The binder covers a patch of Tax1-binding protein 3 made of loops, part of a helix and neighbouring strands, where a tryptophan lies among basic and acidic side chains. The binder is an antibody Fv, with a heavy and a light variable domain.

Target sequence: MALSLPSRLRLLQGTQTTHLLSIPTHPQLAFYLCQQRVEIHKLRQGENLILGFSIGGGIDQDPSQNPFSEDKTDKGIYVTRVSEGGPAEIAGLQIGDKIMQVNGWDMTMVTHDQARKRLTKRSEEVVRLLVTRQSLQKAVQQSMLS

Starting design: VH: QVQLQESGPGLVKPSETLSLTCTVSGFSISSAEWHWVRQAPGKGLEWLGVIPSDGDAKYNTPFTSRLTISVDTSKNQFSLKLSSVTAADTAVYYCAREYDFYFDHWGQGTLVTVSS VL: EIVLTQSPDFQSVTPKEKVTITCRASQSVSNYLHWYQQKPDQSPKLLIKHANQLVSGIPSRFSGSGSGTDFTLTINSLEAEDAATYYCQQGYTPPATFGQGTKLEIK

Predicted complex (target, then binder):
């Protein structure tokens, strides 16, 4: 995983950034997965119930296309986009979260379309997600090595 | 107005298959989640399973080997088949529509007796 | 599976009295706890949804309270037509489960 956070090191206002940050020569990358419960109250717009996020993955999808997982065989459902100001953002969902359950139903062994249908039922105004999320520990360890 | 009505034989012999149909009127069956719940005489309510609009039925654990729930959208009906029945399967069987995690409409129920 | 335990199993009550029925869940169900009334030879009828929301058409003498694991159905002034069996149901985690029921009779 290429997890150095060098995107914070870039040009500012048309001048080149000459800051030299000493990135450790052998960074220790330690990840742990935290379970989070996220409760999304869908936003009603006319006849539609809006969630405010997008998903990738599923057992019928190429798991190597998941940019957020170190395990490139992981066929789980993951969050690819969270709309600014939308219900998912308000509820605390984050890009890269792996969705483990929706309203108590397992999401770890489903197709992409099954996951979408589970999330978009018109008879359900709330989706309660159990997600796993990579910890902040990775970013803290990188900053401590510099 | 949404109405649900159970139909099927009221008497089934042991070891045979119990077969019931729920006819839905006033609402498209493809637009909701449909459940079967039963109640043995003098006993409480027992959830059997659900068939969502995509047809991927889910069953309560004790029934996974014996229970099939299916949908026929052309007839606006969904059905229950429970194989290898015993006297313990004698009950009133209800179909129900789920909304927002509660059952807002119920059929009137049909008694199925398992007896020789 | 989430077990719902109702109390009492049976209660004989005088008209106009306040009646309280409790439902305790084996783990938190948040507010996904619903109450049903079932009269003899009838299907269940939804009274209260999401712990405390009175369903349209249900008399205002019925109310619900609680969250998490402990819930209460209250009938503030019992009427003769309220003689029935009452069930709680959780919708938080599949499978849906029901309490064992509380039978109310009129003295």
């Amino acid at each position: 995983m290429a997890l150095s956070l060098p995107s914070r090191l870039r040009l500012l206002q048309g001048t080149q950034t000459t800051h030299l940050l000493s990135i450790p020569t052998h960074p220790q990358l330690a990840f742990y997965l935290c379970q989070q419960r996220v409760e999304i109250h869908k936003l009603r717009q006319g006849e539609n119930l809006i969630l405010g996020f997008s998903i990738g993955g599923g057992i019928d999808q190429d798991p190597s296309q998941n940019p957020f997982s170190e395990d490139k065989t992981d066929k789980g459902i993951y969050v690819t986009r969270v709309s600014e100001g939308g219900p998912a953002e308000i509820a605390g969902l984050q890009i890269g979260d792996k969705i483990m359950q929706v309203n108590g139903w397992d999401m770890t062994m489903v197709t992409h379309d099954q996951a979408r249908k589970r999330l978009t039922k018109r008879s359900e105004e709330v989706v309660r997600l159990l997600v796993t999320r990579q910890s902040l520990q990775k970013a803290v360890q990188q900053s401590m090595l510099s | 107005q949404v109405q649900l009505q159970e139909s099927g034989p009221g008497l089934v012999k042991p070891s045979e298959t119990l077969s019931l149909t729920c006819t839905v009127s006033g609402f498209s069956i493809s637009s909701a989640e449909w459940h079967w719940v039963r109640q043995a005489p003098g006993k409480g309510l027992e959830w059997l399973g659900v068939i969502p609009s995509d047809g991927d039925a889910k069953y309560n654990t004790p029934f996974t080997s014996r229970l099939t729930i299916s949908v026929d959208t052309s007839k606006n009906q969904f059905s229950l088949k429970l194989s290898s029945v015993t006297a313990a399967d004698t009950a009133v069987y209800y179909c129900a529509r789920e909304y927002d995690f509660y059952f807002d409409h119920w059929g009137q129920g049909t008694l199925v007796t398992v007896s020789s | 599976e989430i077990v719902l335990t109702q109390s009492p199993d049976f209660q004989s009550v005088t008209p106009k009295e306040k009646v309280t029925i409790t439902c305790r869940a084996s783990q938190s169900v948040s507010n996904y706890l619903h109450w049903y009334q079932q009269k003899p030879d009838q299907s269940p009828k939804l009274l209260i949804k999401h712990a405390n929301q009175l369903v349209s058409g249900i008399p205002s003498r019925f109310s619900g309270s609680g969250s998490g694991t402990d819930f209460t159905l209250t009938i503030n002034s019992l009427e003769a037509e309220d003689a029935a069996t009452y069930y709680c149901q959780q919708g938080y985690t599949p499978p849906a489960t029901f309490g064992q029921g509380t039978k109310l009779e009129i003295k």

All structures and effects on binding described here are computed estimates, and none has been measured. Binder residues carry the prefix H: (heavy chain) or L: (light chain), and target residues have no prefix. Numbering runs sequentially along each chain and follows no antibody scheme.

In the starting model, H:Val50, H:Lys58 and L:Pro94 rest against Trp105, and H:Glu33 forms a salt bridge with Lys121. The binder's CDR-H3 loop follows the target from Ser123 to Glu125, while L:Tyr32 and L:Tyr92 lie against Arg128.

## Variant 1

Do H:Glu33Asp, H:Glu98Gln and H:Phe101Thr improve complementarity with the target? Yes, predicted binding improves, and all three are carried forward.

In CDR-H1, the shorter H:Asp33 keeps the salt bridge to Lys121 and adds one to Arg118. In CDR-H3, neutral H:Gln98 replaces an acid that sat near Glu124, probably easing repulsion, while H:Thr101 gives up the phenylalanine's contacts with Asn103 and Glu124. Nearby, H:Ser53 gains a hydrogen bond to Lys121 and H:Asp54 pairs with Arg118, although H:Tyr99 loses its hydrogen bond to Glu125. Better charge matching is a plausible explanation, but no single mutation can take the credit.

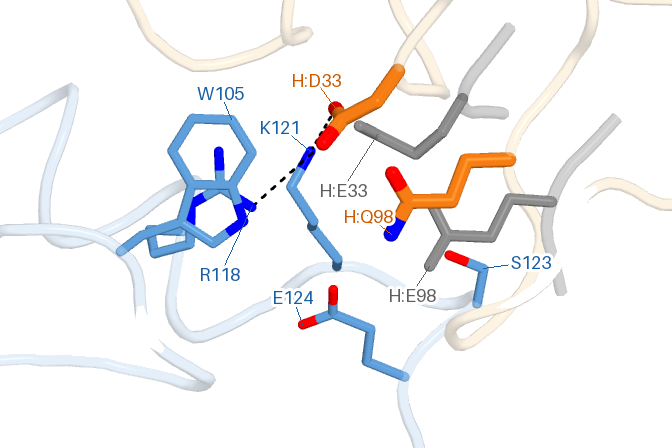
H:Glu33Asp and H:Glu98Gln are shown with Arg118, Lys121 and Glu124, with old side chains in gray, new ones in orange and target residues in blue. Here and below, any dashes link polar atoms that lie close in one sampled model; a bond that most other predictions lack is treated as absent in the text.

## Variant 2

How does a variant with H:Asp33Gly, H:Tyr99Asp, H:Thr101Phe and L:Gly91Trp compare with the best design so far? Its predicted affinity falls far short, and it is set aside.

Glycine cannot make the salt bridges of H:Asp33, and an acid replaces the H:Tyr99 ring that lay against Ser123, next to two target glutamates. Large rings also arrive at H:101, which had no stable contact, and L:91, which only grazed Arg128. The variant cannot be placed reliably on the target, so any explanation rests on the earlier contacts.

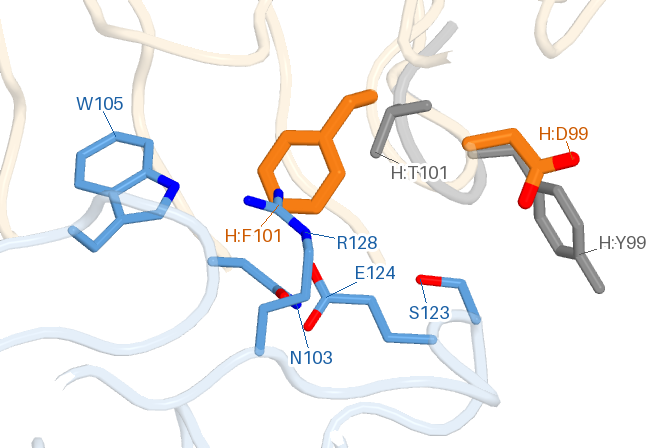
H:Thr101Phe and H:Tyr99Asp are overlaid on the earlier design's pose, with Asn103, Ser123 and Glu124.

## Variant 3

In which direction does binding move with H:Asp33Tyr, H:Ser53Arg, H:Lys58Ala and H:Asp100Lys? Sharply downward in the prediction, so none is kept.

No dependable complex emerges. Two acids are removed, and arginine replaces a serine that hydrogen-bonded to Lys121, which could repel the target's basic patch. Alanine at H:58 also lacks the long side chain that lay along Trp105.

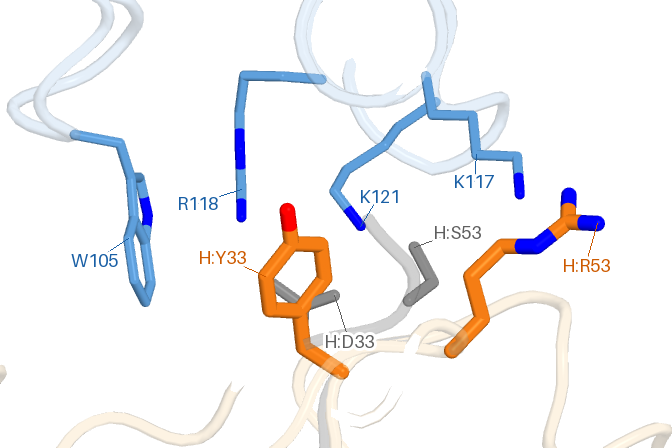
H:Asp33Tyr and H:Ser53Arg are overlaid on the earlier design's pose, with Lys117, Arg118 and Lys121.

## Variant 4

Is the binder improved by H:Lys58Glu, H:Tyr99Lys, H:Asp100Ser and L:Gly91Asn? It appears not: computed binding is far worse, and variant 1 remains the best design so far.

H:Tyr99 and H:Asp100 both held Ser123, through packing and a backbone hydrogen bond respectively. Serine can make the same backbone bond, but only if the loop keeps its shape. The other mutations reverse a charge beside Trp105 and add a side chain near Arg128. With the binding mode uncertain, these effects cannot be separated.

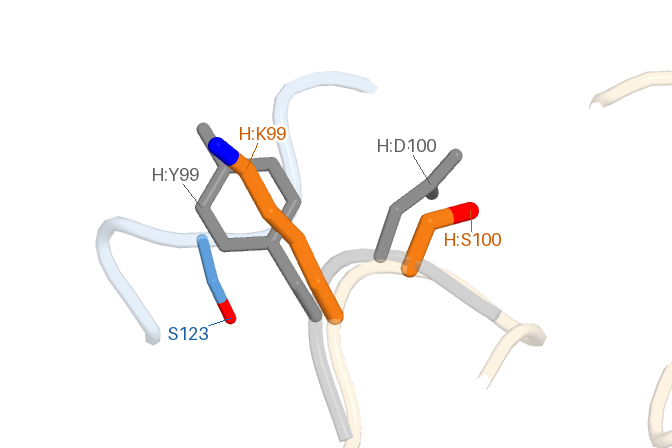
H:Asp100Ser and H:Tyr99Lys are overlaid on the earlier design's pose, with Ser123.

## Variant 5

Do H:Asp33Ala, H:Asp100Ser, L:Tyr92Trp and L:Pro94Leu make this a weaker binder? Yes, it is predicted to be much weaker, and the mutations are dropped.

Alanine removes the charge that paired with Arg118 and Lys121, and H:100 changes again beside Ser123. In CDR-L3, larger side chains replace those touching Arg128, Gly104 and Trp105. The missing salt bridges are a reasonable suspect, though there is no trustworthy structure to confirm it.

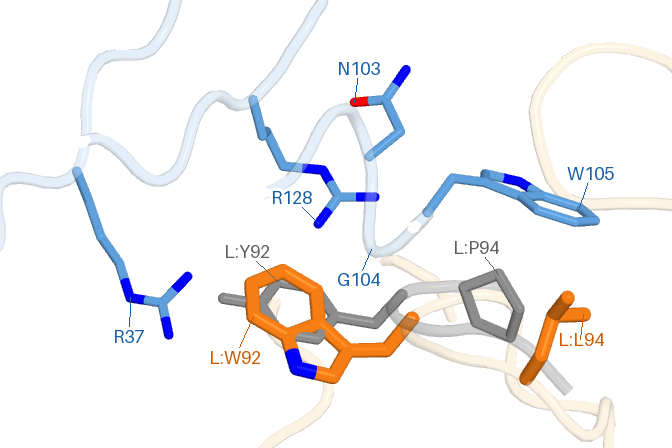
L:Tyr92Trp and L:Pro94Leu are overlaid on the earlier design's pose, with Gly104, Trp105 and Arg128.

## Variant 6

Is the interaction likely to be reinforced by H:Pro52Thr and L:Pro94Phe? Yes, the modelled interaction is stronger, and this becomes the best design so far.

In CDR-H2, H:Thr52 reaches Trp105, where proline made no lasting contact. L:Phe94 brings an aromatic ring to the same tryptophan, giving up the proline's contact with Gly104. H:Asp56 also settles against Trp105, H:Lys58 hydrogen-bonds to the Gly104 backbone, and H:Ser31 gains a backbone hydrogen bond to Ser123. In exchange, H:Ser53 lets go of Lys121, and H:Asp54 draws back from Lys117 and Arg118. Fuller enclosure of the broad indole ring probably outweighs these losses, although neither mutation is tested alone.

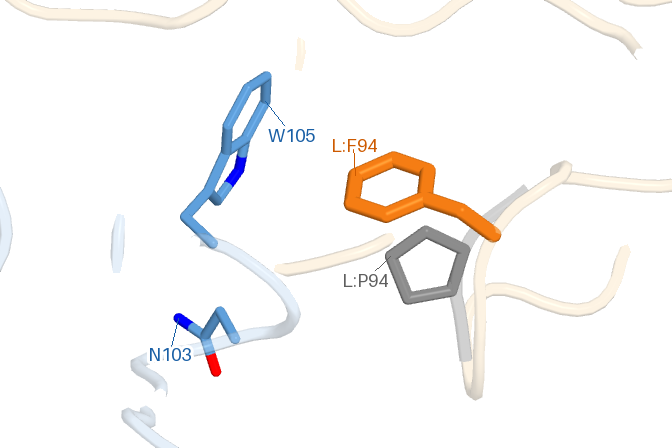
L:Pro94Phe is shown with Asn103 and Trp105, with the old binder overlaid on the new pose.

## Variant 7

Do H:Asp33Gly, H:Tyr99Asp and H:Thr101Phe give a better fit to the target? No, predicted binding worsens greatly, and variant 6 stays.

These mutations repeat variant 2 on a newer background without L:Gly91Trp, so that tryptophan is not needed for a large loss. The new pose is unreliable, but the earlier one suggests two costs. Glycine forfeits the salt bridge to Lys121, and aspartate puts a negative charge where H:Tyr99 hydrogen-bonded to Glu125.

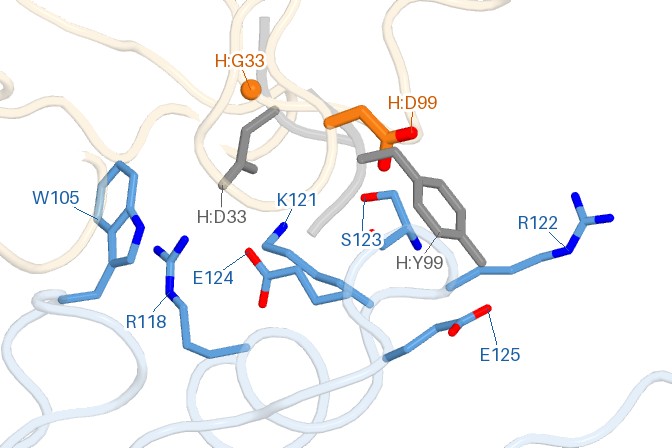
H:Tyr99Asp and H:Asp33Gly are shown with Lys121, Ser123, Glu124 and Glu125.

## Variant 8

How does affinity with H:Lys58Val, H:Asp100Lys, L:Tyr32Trp and L:Tyr92Gln compare with the best design so far? It is expected to be far lower, so the variant is discarded.

Lysine at H:100 might look attractive beside Glu125. However, the aspartate it replaces hydrogen-bonded to the backbone of Glu125 and Val126, and a lysine side chain cannot accept such bonds. The other mutations alter the partners of Gly104, Trp105, Glu39 and Arg128. No clear binding mode remains to show which change matters most.

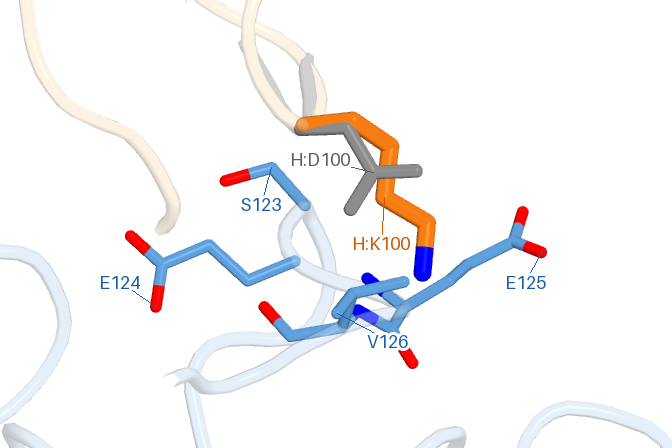
H:Asp100Lys is overlaid on the earlier design's pose, with Ser123, Glu124, Glu125 and Val126.

## Variant 9

Which way do H:Ala32Thr and H:Ala57Ile shift binding? Downward: predicted binding deteriorates, and the pair is not adopted.

The hydroxyl-bearing H:Thr32 hydrogen-bonds to Ser123, which alanine only brushed, while H:57 stays at the fringe of Trp105. Meanwhile, H:Ser31 loses its backbone bond to Ser123, and H:Asp100 loses its bond to the Glu125 backbone, though it also escapes that residue's charge. The new hydrogen bond may not repay those lost.

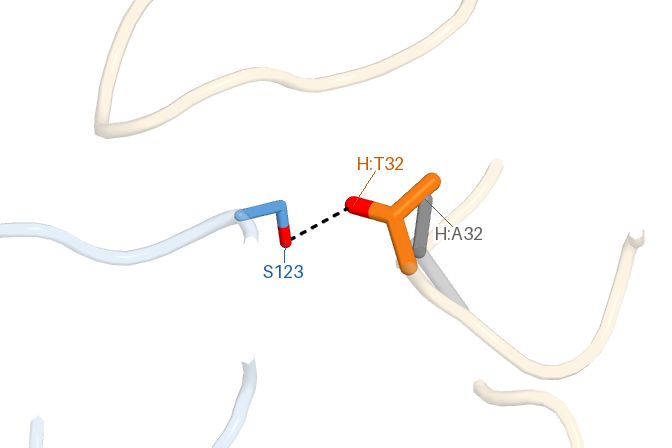
H:Ala32Thr is shown with Ser123, with the old binder overlaid on the new pose.

## Variant 10

Do H:Asp33Asn, H:Asp56Met, H:Ala57Met and L:Tyr32Val improve the binder? Apparently not: modelled binding is much poorer, and none is retained.

Asparagine resembles aspartate in shape but has no charge to pair with Lys121. In CDR-L1, valine lacks both the hydroxyl that bonded to Glu39 and the ring that lay against Glu39 and Arg128. The complex is too uncertain to show how the methionines sit near Trp105.

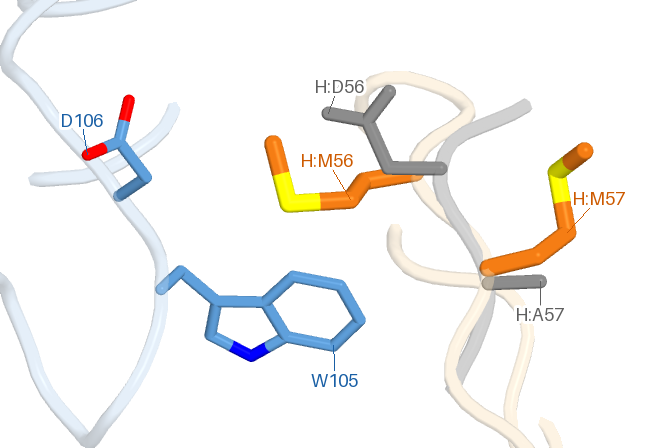
H:Asp56Met and H:Ala57Met are overlaid on the earlier design's pose, with Trp105 and Asp106.

## Variant 11

Is the binder weakened by H:Asp33Lys, H:Asp54Glu, H:Asp56Val and H:Tyr99Arg? Yes, severely so in the prediction, and variant 6 is still the best design so far.

Lysine at H:33 would face Lys121, probably turning attraction into repulsion. Arginine at H:99 could in principle pair with Glu125, but it replaces a ring that fitted against Ser123 and Glu125. H:Asp54 had only marginal contacts, while H:Asp56 touched Trp105. The prediction offers no credible placement for the new side chains.

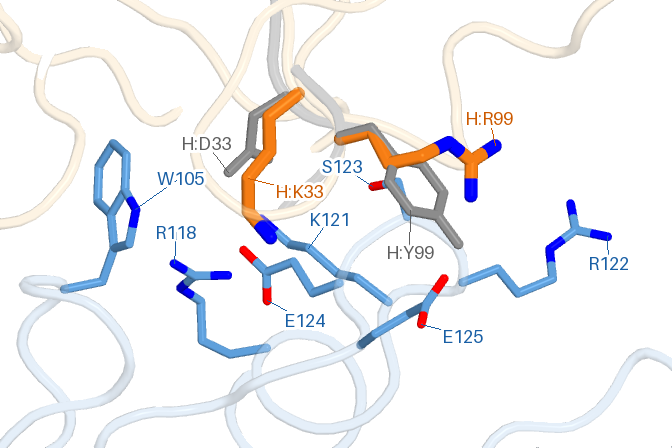
H:Asp33Lys and H:Tyr99Arg are overlaid on the earlier design's pose, with Lys121, Ser123 and Glu125.

## Variant 12

Are H:Ala32Thr and L:Ala96Ser likely to strengthen the interaction? No, computed binding stays about the same, so variant 6 is kept.

H:Thr32 again bonds to Ser123, while L:96 in CDR-L3 has no persistent target contact as either residue. L:Tyr92 gains packing against Arg128, and L:Phe94 against Gly104. These additions bring no clear benefit, and the contacts do not explain why.

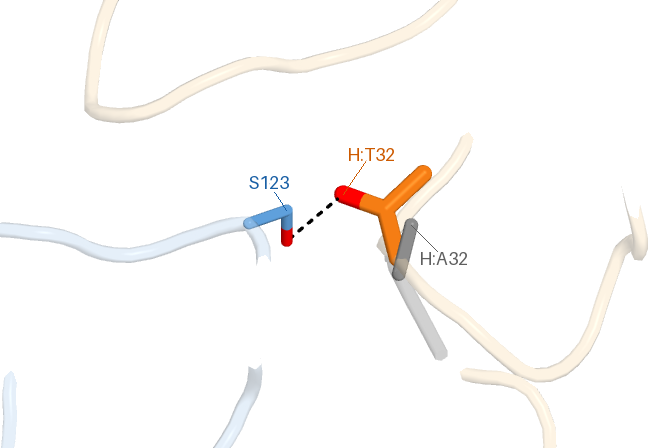
H:Ala32Thr is shown with Ser123.

## Variant 13

Do H:Ser31Asp, H:Ala32Thr, H:Ala57Ile and L:Asn31Lys improve complementarity at the interface? Yes, predicted binding improves, and all four are carried forward.

H:Asp31 turns the serine's hydrogen bond with Arg122 into a salt bridge. The backbone bond from H:31 to Ser123 goes, but H:Thr32 bonds to that serine instead. H:Ile57 only skims Trp105, and L:31 makes no stable contact before or after.

Variant 9 carries the same H:32 and H:57 mutations and fares worse, so the difference lies with H:Ser31Asp and L:Asn31Lys together. The salt bridge is the likelier cause, though an indirect effect of the lysine cannot be excluded.

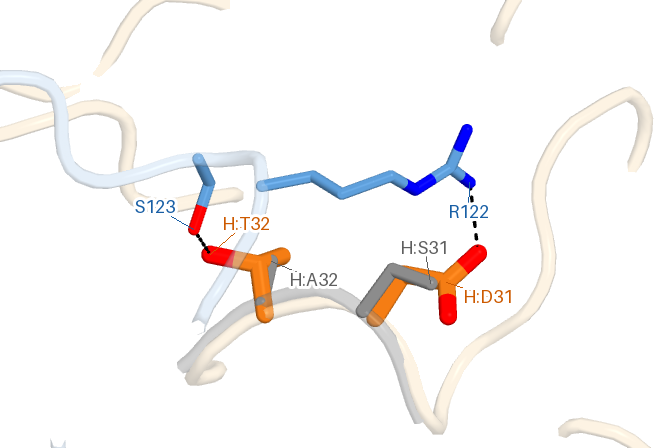
H:Ser31Asp and H:Ala32Thr are shown with Arg122 and Ser123.

## Variant 14

How do H:Ile57Met, H:Lys58Glu, L:Tyr32Arg and L:Phe94Gln fare against the best design so far? Expected affinity falls far below that of variant 13, and they are dropped.

H:Ile57 was peripheral, but H:Lys58 and L:Phe94 both lined Trp105, and their replacements offer less nonpolar surface. Arginine at L:32 might pair with Glu39, yet it would also sit near the positive Arg128. These remain inferences, because the variant has no well-defined position on the target.

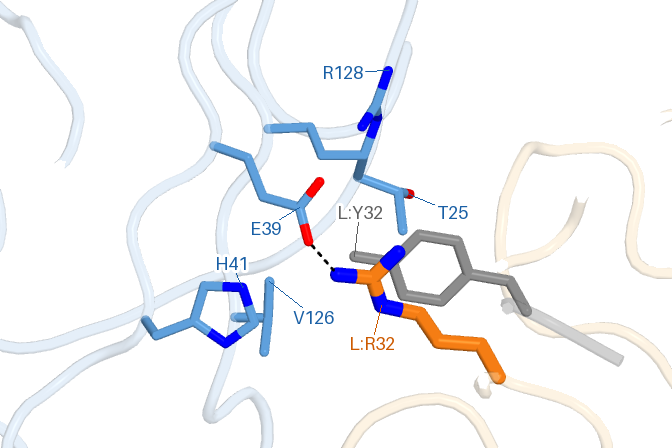
L:Tyr32Arg is shown with Glu39, His41, Val126 and Arg128.

## Variant 15

In which direction do H:Tyr99Thr and H:Asp100Leu take binding? Steeply downward in the model, and neither is kept.

H:Tyr99 hydrogen-bonded to Arg44 and Glu125 while resting against Ser123 and Glu125, and threonine is probably too short to do the same. Leucine removes a like charge beside Glu125, but its side chain cannot bond to the backbone of Glu125 and Val126. Although no reliable structure results, changing this CDR-H3 pair alone is enough for a large predicted loss.

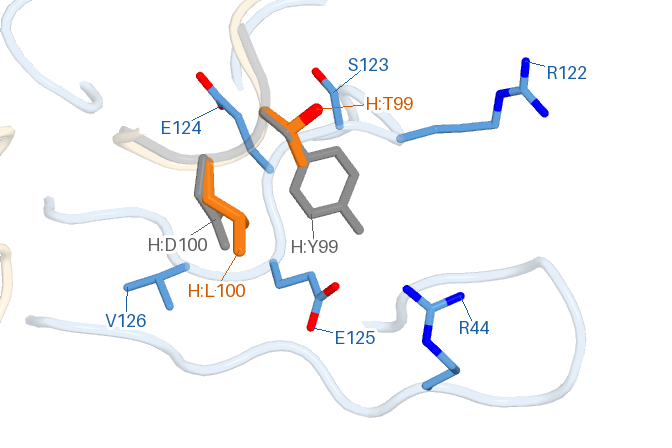
H:Asp100Leu and H:Tyr99Thr are overlaid on the earlier design's pose, with Arg44, Ser123, Glu125 and Val126.

## What the target wants from a binder

The best design overall is variant 13, which combines the mutations of variants 1, 6 and 13. Its interface is modelled with confidence, and it is predicted to bind far better than the starting design.

Final design: VH: QVQLQESGPGLVKPSETLSLTCTVSGFSISDTDWHWVRQAPGKGLEWLGVITSDGDIKYNTPFTSRLTISVDTSKNQFSLKLSSVTAADTAVYYCARQYDTYFDHWGQGTLVTVSS VL: EIVLTQSPDFQSVTPKEKVTITCRASQSVSKYLHWYQQKPDQSPKLLIKHANQLVSGIPSRFSGSGSGTDFTLTINSLEAEDAATYYCQQGYTFPATFGQGTKLEIK

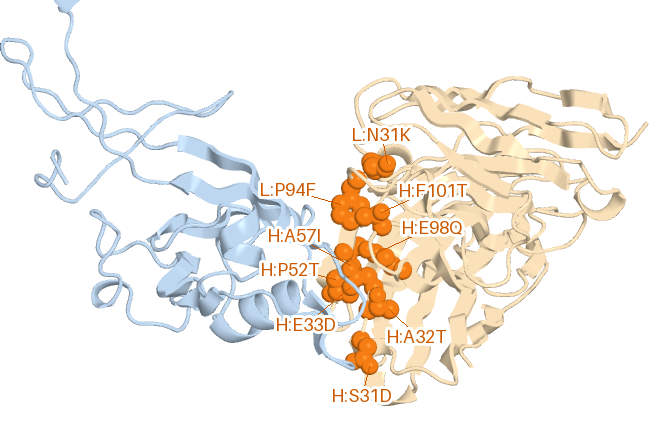
The whole final complex is shown with the target in pale blue, the binder in pale orange and the side chains that differ from the start as orange spheres.

The predictions favor short acids at H:31 and H:33, facing Arg122 and Lys121, and a neutral residue at H:98 near Glu124. They favor surrounding Trp105 with an aromatic ring at L:94 and with H:Val50, H:Thr52, H:Lys58 and H:Asp56, the last of which also pairs with Arg118. Along Ser123 to Val126, they favor the ring and hydroxyl of H:Tyr99 and the backbone-binding carboxylate of H:Asp100. Tyrosines at L:32 and L:92 complete the interface at Glu39 and Arg128.

The changes to avoid are removing the acid at H:33 and replacing the H:Tyr99 and H:Asp100 pair. Replacing H:Lys58 or L:Tyr32 also looks risky. Because the mutations come in groups, these preferences are firmer for regions of the interface than for any single residue.